Client: The target is the sialate O-acetylesterase domain-containing protein from Eucalyptus grandis: MVSRATAAVKSGGTIRALLWYQGESDTVVQADAEAYRTNMEKLIGDIRTDLNSPSLLIIQVALASGEGKFVDTVRSAQLGITLPNVKCVDAKGLDLKRDRLHLTTTSQVRLGSMLADAFLASR

The starting antibody Fv, numbered sequentially along each chain, is: VH: EVHLVESGGALVKPGGSLKLSCAASGFTKRIPIKSWVRQTPDKRLEWVATIRVKGGPEYYPDSVKGQFTISRDNAKNTLYLQMSSLKSEDTAMYYCSILTIEDETYWGQGTSVTVSS VL: DVLMTQTPLSLPVSLGDQASISCKSSQSLLSSGQNIYFEWYLQKPGQSPKLLVYKITERDSGVPDRFSGSGSGTDFTLKISRVEAEDLGTYYCFQGSKLLWAFGGGTKLEIK

A model of the two together, with the target as the first chain:
């Protein structure tokens, strides 16, 4: 299964940040991997518009793994986004389940800690 | 209870074809990976095909690449192995194997393929 | 392709003995980060193989603690601290770290 996780960090009913870990399926077809940056930048703009939050903090995770061979292409796109108030946390090297795609429970906890650190550093 | 039941094994002549099936039942957890593994008469184990259930590439060792094709029917919870141009060295017990999202491995009891003139 | 070489091919023991099985890979099994997908299986006569150990050291559910796996890189070992009758059979190592998965040739654990 494609790992798709988004989470909102809230305070007092206000969304303070959006945490984004997706892209494993975008590693299968070369065109999808090469389009990832453009598609993600559009998605960020659409989310900020829909939430009336033009500077909403987005914390993206660069992939630890992928379903296809273009993992590095998608990772480069994720690490390369320079939009304002968009940060990237790198999951490379975290421990994976035997399927070589999903993070272990321990690695999910580690990633959560890394995301929290990134959020706190942006306040 | 998890069951994997292989079928379709037969005696075939060299150059022949077979399609093996593996019916799975009793799963309550996701299964990201399914595989075929064969055991030759000398008891050696050889992995021969792997597929991700949710798409992605299929993988084969060079010994069977172009000869075997793995596929699945997720609605029927069934894994297939299409074998063509069979040779005597393809004689083996063929097992299906699954890996669950919780790192569990299950094997069926196998189906026997004999390639002999 | 990665070649997995097991030694010994046959390991006669008395019940209660310690047993040690070696598996060597032709290439280092290091993958991204610290993920090494190396496993041990036991096959008893008339049965399919069953997982004993995954990720080098992790025992599968229900596997007794007398089984321990160790190793790194290219050299891996399975130890059985006190062999019991239910431990007899053929042991196979397996690597899933490199693209083309491979089993070792097997080690038959049998009574002297």
């Amino acid at each position: 299964m494609v790992s798709r996780a988004t989470a909102a960090v809230k305070s007092g009913g206000t969304i303070r940040a959006l945490l984004w870990y997706q892209g494993e399926s975008d590693t299968v077809v070369q065109a999808d991997a090469e389009a990832y940056r453009t598609n993600m930048e559009k998605l960020i703009g659409d989310i900020r518009t829909d939430l009336n939050s033009p500077s909403l903090l987005i914390i993206q995770v660069a992939l630890a793994s992928g379903e296809g061979k273009f993992v590095d292409t998608v990772r480069s796109a994720q690490l390369g986004i320079t939009l304002p108030n968009v940060k990237c946390v790198d999951a490379k090297g975290l421990d994976l389940k035997r399927d070589r795609l999903h993070l272990t429970t321990t690695s999910q906890v580690r990633l959560g800690s890394m995301l929290a650190d990134a959020f706190l550093a942006s306040r | 209870e998890v069951h994997l039941v292989e079928s379709g094994g037969a005696l075939v002549k060299p150059g022949g074809s077979l399609k093996l099936s593996c019916a799975a039942s009793g799963f309550t957890k996701r299964i990201p990976i399914k595989s075929w593994v064969r055991q030759t008469p000398d008891k050696r184990l050889e992995w021969v095909a792997t597929i991700r259930v949710k798409g992605g590439p299929e993988y084969y060792p060079d010994s069977v690449k172009g000869q075997f094709t793995i596929s699945r029917d997720n609605a029927k919870n069934t894994l297939y192995l299409q074998m063509s141009s069979l040779k005597s060295e393809d004689t083996a017990m063929y097992y299906c194997s699954i890996l669950t999202i919780e790192d569990e491995t299950y094997w069926g009891q196998g189906t026997s393929v004999t390639v002999s003139s | 392709d990665v070649l997995m070489t097991q030694t010994p091919l046959s390991l006669p023991v008395s019940l209660g003995d310690q047993a040690s099985i070696s598996c060597k890979s032709s290439q280092s099994l290091l993958s991204s980060g610290q993920n090494i997908y190396f496993e041990w299986y036991l096959q008893k006569p008339g049965q399919s193989p069953k997982l004993l150990v995954y990720k080098i050291t992790e025992r599968d559910s229900g596997v007794p603690d007398r089984f321990s796996g160790s190793g790194s890189g290219t050299d891996f070992t399975l130890k059985i601290s006190r062999v019991e009758a239910e431990d007899l059979g053929t042991y196979y190592c397996f690597q899933g770290s490199k693209l083309l998965w491979a089993f070792g040739g097997g080690t038959k654990l049998e009574i002297k």

Consultant: All structures and binding effects here are computed predictions, untested by experiment.

Client: Is VH R52S with VL Y54F likely to strengthen binding?

Consultant: No, it probably weakens it greatly. In the starting design, R52 in CDR-H2 hydrogen-bonds to the backbone of target D99, and framework Y54 rests against target R98. Serine may be too short for that bond, but the mutant has no reliable pose, and neither edit is tested alone.

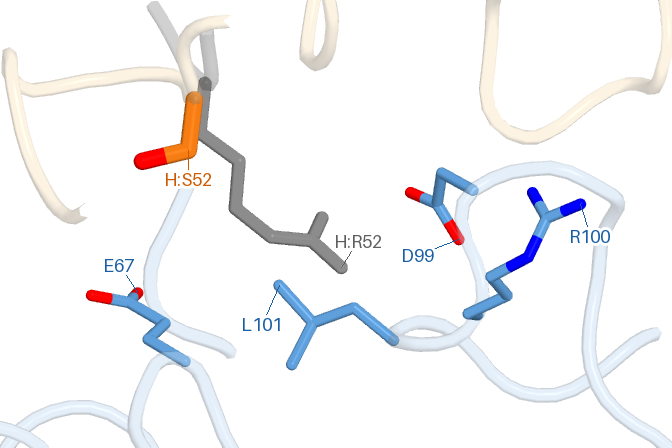
VH R52S overlaid on the earlier pose near target D99 and R100, with the old side chain gray, the new one orange and target residues blue. Here and below, any dashes link polar atoms that lie close in one sampled model; the description keeps to bonds found in a majority of the models.

Client: Does the VH K54E mutant enhance binding?

Consultant: No, predicted binding is about the same. K54 in CDR-H2 only grazes target E67, and glutamate finds no steady partner. Elsewhere, VL S97 gains a hydrogen bond to target R100, while VL N35 loses contact with target D95 and L96. The working design keeps K54.

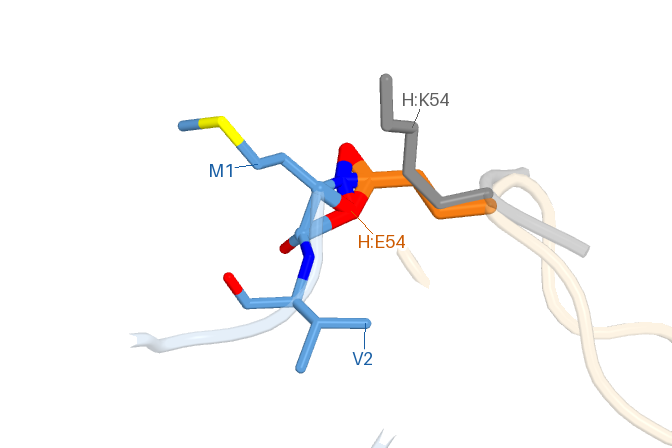
VH K54E, with target M1 and V2.

Client: Does VL N35W with VL Y54Q bind less well than the working design?

Consultant: Yes, it is predicted to bind far less well. N35 in CDR-L1 hydrogen-bonds to the backbone of target L94 and L96. Bulky tryptophan probably cannot reproduce those bonds, and glutamine removes the ring beside target R98. With no dependable pose, either could be responsible.

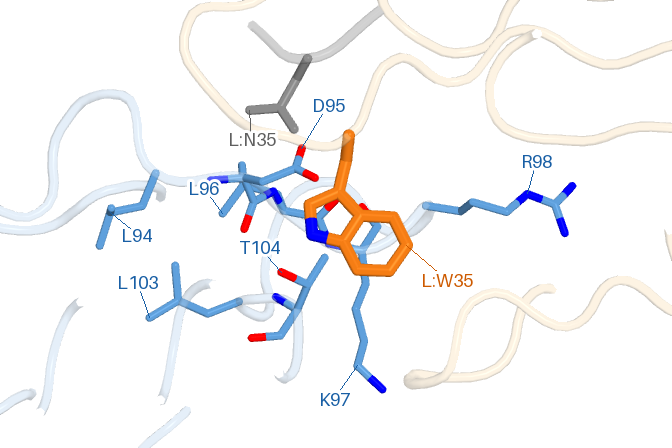
VL N35W overlaid on the earlier pose, near target L94, D95 and L96.

Client: How does VH L99S compare with the working design in affinity?

Consultant: It falls far short in the predictions. L99 in CDR-H3 lies against target R98 and D99. The mutant cannot be placed confidently, but this single edit suggests that small, polar serine cannot replace leucine's nonpolar packing.

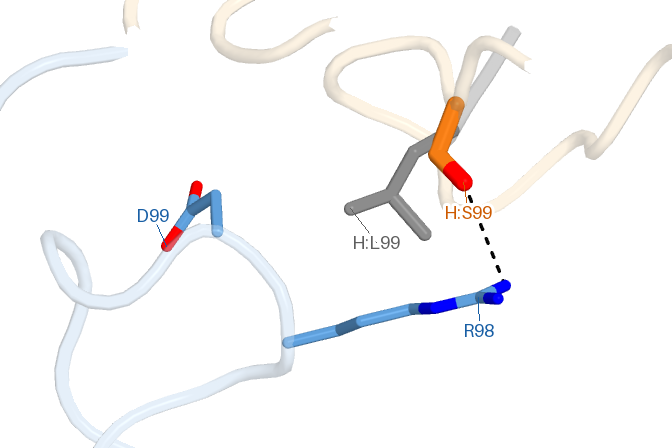
VH L99S, with target R98 and D99.

Client: Is VH L99W with VL Y37F likely to strengthen binding?

Consultant: No, it probably weakens it greatly. Tryptophan may crowd target R98 and D99 where leucine fits. Y37 in CDR-L1 touches target R98 and R100 and hydrogen-bonds to the target's K97 backbone, and phenylalanine keeps its ring without the hydroxyl. No reliable pose emerges, and the two effects cannot be separated.

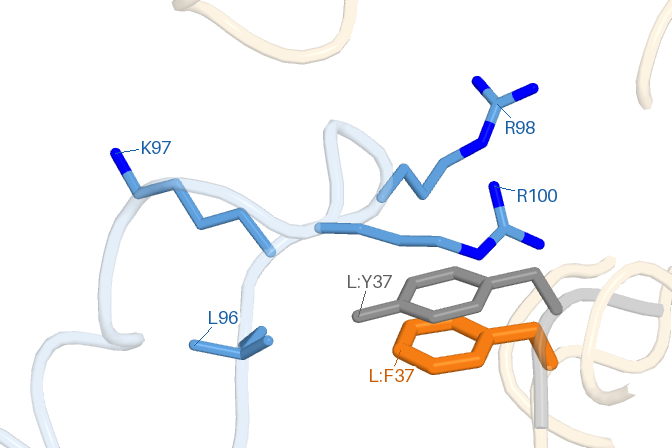
VL Y37F, with target K97, R98 and R100.

Client: Does VH L99I with VL N35S enhance binding?

Consultant: No, it is expected to reduce binding. Isoleucine branches nearer the backbone than leucine and may fit less well against target R98 and D99. Serine may not reach the backbone of target L94 and L96 as asparagine does. Both are inferences, since the mutant's placement is uncertain.

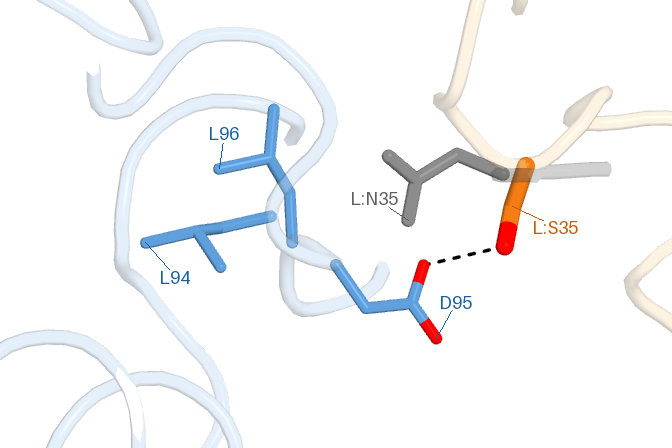
VL N35S, with target L94, D95 and L96.

Client: Does VH R52N with VL G96D bind less well than the working design?

Consultant: Yes, far less well, by prediction. Shortening R52 probably costs its bond to target D99. G96 in CDR-L3 bonds to target R100 through its backbone, and there may be no room for aspartate despite its complementary charge. No trustworthy pose is available to settle this.

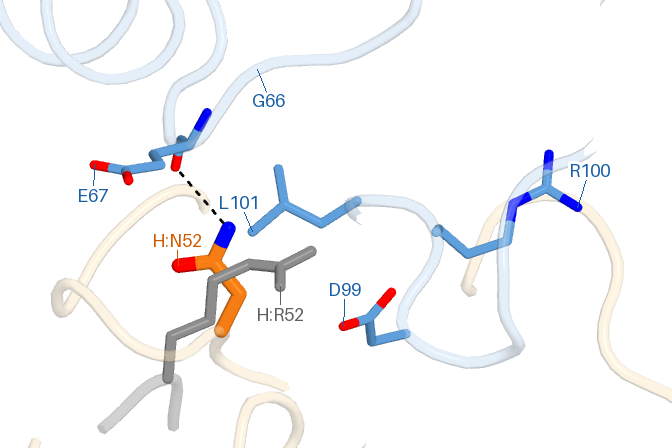
VH R52N, with target D99, R100 and L101.

Client: How does VH T105E compare with the working design in affinity?

Consultant: It is predicted to outperform it. T105 in CDR-H3 hydrogen-bonds to target R98, and glutamate turns that into a salt bridge. VL E39 already pairs with this arginine, whose broad, positive guanidinium group can plausibly engage both acids. VH V53 also gains contact with target E67. T105E enters the working design.

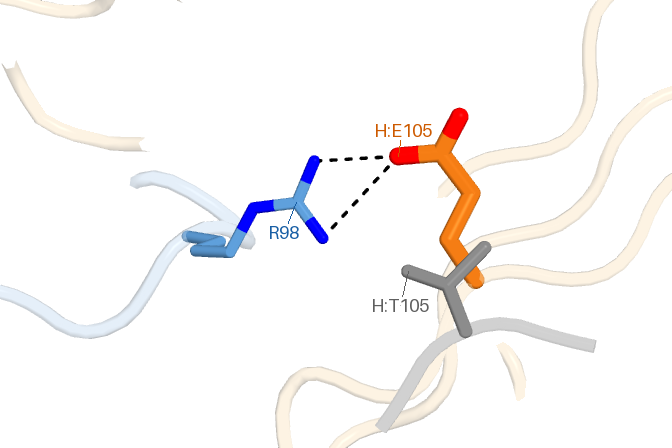
VH T105E, with target R98.

Client: Is VH L99F with VL S32D likely to strengthen binding?

Consultant: No, it probably weakens it greatly. S32 in CDR-L1 only brushes target K92, and there is no reliable pose to show aspartate pairing with that lysine. Phenylalanine may be too large beside target R98. Every mutant replacing L99 so far does worse, though only serine is tested alone.

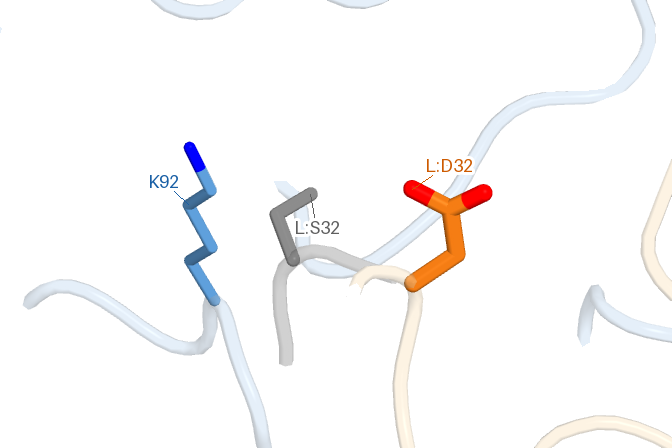
VL S32D overlaid on the earlier pose, near target K92.

Client: Does VL G33N with VL Y37F enhance binding?

Consultant: Yes, it enhances modelled binding. In CDR-L1, G33 skims target G93, and asparagine extends that light contact to target A64 and L96. F37 sits against target R98 and R100 just as tyrosine does. The working design's Y37 already lacks the bond to target K97, so its hydroxyl may be dispensable. VL Q34 gains contact with target G93, while VH V53 leaves target E67. Both edits carry forward, and neither can take sole credit.

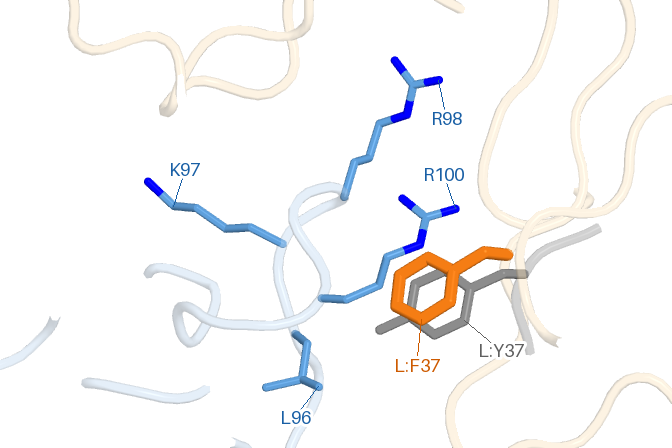
VL Y37F, with target L96, K97, R98 and R100.

Client: Does VH I33H with VL F37Y bind less well than the working design?

Consultant: Yes, predicted binding is far weaker. I33 in CDR-H1 touches target D99. Histidine keeps that contact, bonds to the D99 backbone and reaches target R100. The restored tyrosine holds target R100 but loses R98, and VL K55 gains a salt bridge with target D95. These contacts do not explain so large a drop.

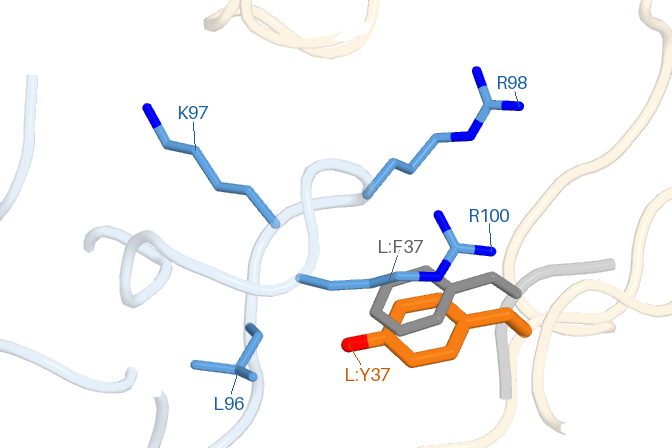
VL F37Y, with target R98 and R100.

Client: How does VH K54E compare in affinity when made on the current working design?

Consultant: It matches it closely in the predictions. Again the faint contact with target E67 disappears, and this time VH R30 gains contact with target M1. The charge at VH 54 appears to matter little, and lysine stays.

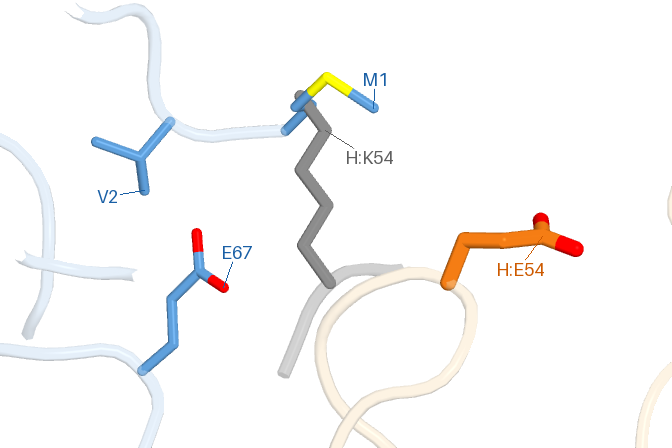
VH K54E, with target M1, V2 and E67.

Client: Is VL K55F likely to strengthen binding?

Consultant: No, it probably weakens it. K55 in CDR-L2 hydrogen-bonds to the backbone of target L96, whereas phenylalanine leans on target K97 and R98. Despite some gains elsewhere, VH E102 loses its salt bridge to target K97, and VL N35 its bond to target L94. Ring packing seems a poor substitute for this polar network.

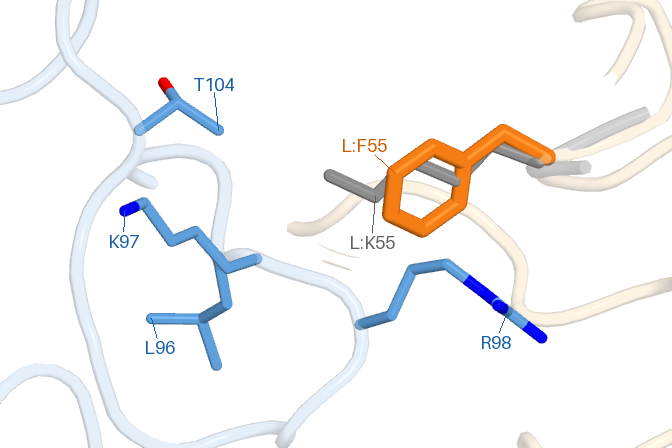
VL K55F, with target L96, K97 and R98.

Client: Does VH I33L with VH E58I enhance binding?

Consultant: Yes, it is predicted to. Leucine meets target D99 as isoleucine does, and position 58 in CDR-H2 has no steady target contact before or after. The gains lie elsewhere: VH L99 against target D99, VH I101 against target K97, and a salt bridge from VL K55 to target D95. The loops may settle better, through either edit or both. The working design takes both.

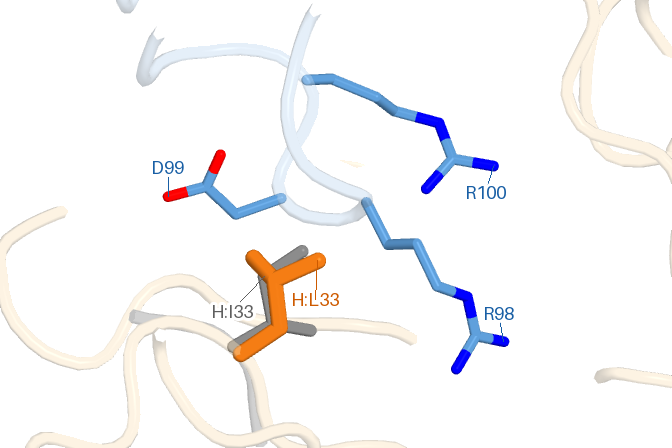
VH I33L, with target R98, D99 and R100.

Client: Does VH G55S bind less well than the working design?

Consultant: No, it is expected to bind about as well. G55 in CDR-H2 has no stable partner on the target, while serine hydrogen-bonds to target E67. VH Y59 also bonds to that residue's backbone, and VL N33 to the backbone of target G93. These bonds may only repay the cost of displacing water. Glycine stays.

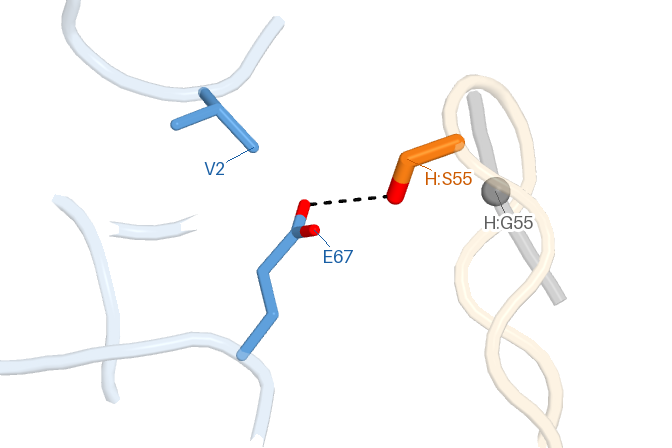
VH G55S, with the old binder overlaid on the new pose near target V2 and E67.

Client: Which design is best overall?

Consultant: The one carrying VH I33L, E58I and T105E with VL G33N and Y37F. It is predicted to bind far better than the start, with moderate confidence in its interface: VH: EVHLVESGGALVKPGGSLKLSCAASGFTKRIPLKSWVRQTPDKRLEWVATIRVKGGPIYYPDSVKGQFTISRDNAKNTLYLQMSSLKSEDTAMYYCSILTIEDEEYWGQGTSVTVSS VL: DVLMTQTPLSLPVSLGDQASISCKSSQSLLSSNQNIFFEWYLQKPGQSPKLLVYKITERDSGVPDRFSGSGSGTDFTLKISRVEAEDLGTYYCFQGSKLLWAFGGGTKLEIK

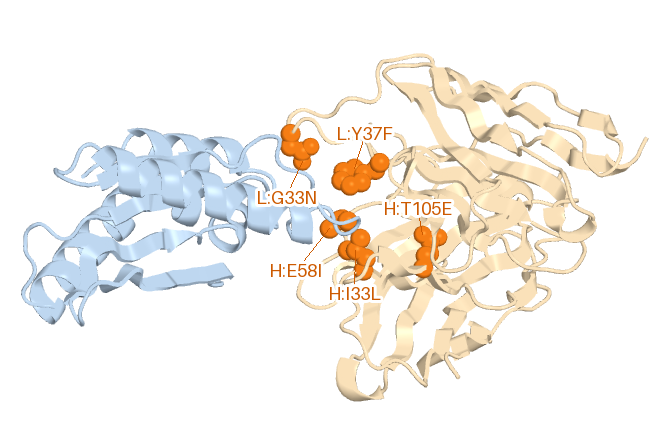
The whole final complex, with the target pale blue, the binder pale orange and side chains that differ from the start as orange spheres.

Client: What does this target want from a binder?

Consultant: The predictions favor a close grip on the target loop from G93 to H102, centered on R98. That arginine suits acids at VH 105 and VL 39, rings at VL 37 and 54, and leucine at VH 99. VH I101 and D103 hold the target's K97 and R98 stretch. Target D99 takes an aliphatic residue at VH 33 and a backbone bond from VH R52, while target R100 meets VL W101 and the backbone of VL G96. Polar VL N35 and K55 secure the target from L94 to D95 and L96.

The predictions argue against replacing VH L99 or putting phenylalanine at VL 55. Replacing VH R52 or VL N35, Y54 or G96 also looks risky, as does histidine at VH 33, though that evidence comes only from paired edits. The edits at VH 54 and 55 change little, so extra contacts alone do not guarantee better predicted binding.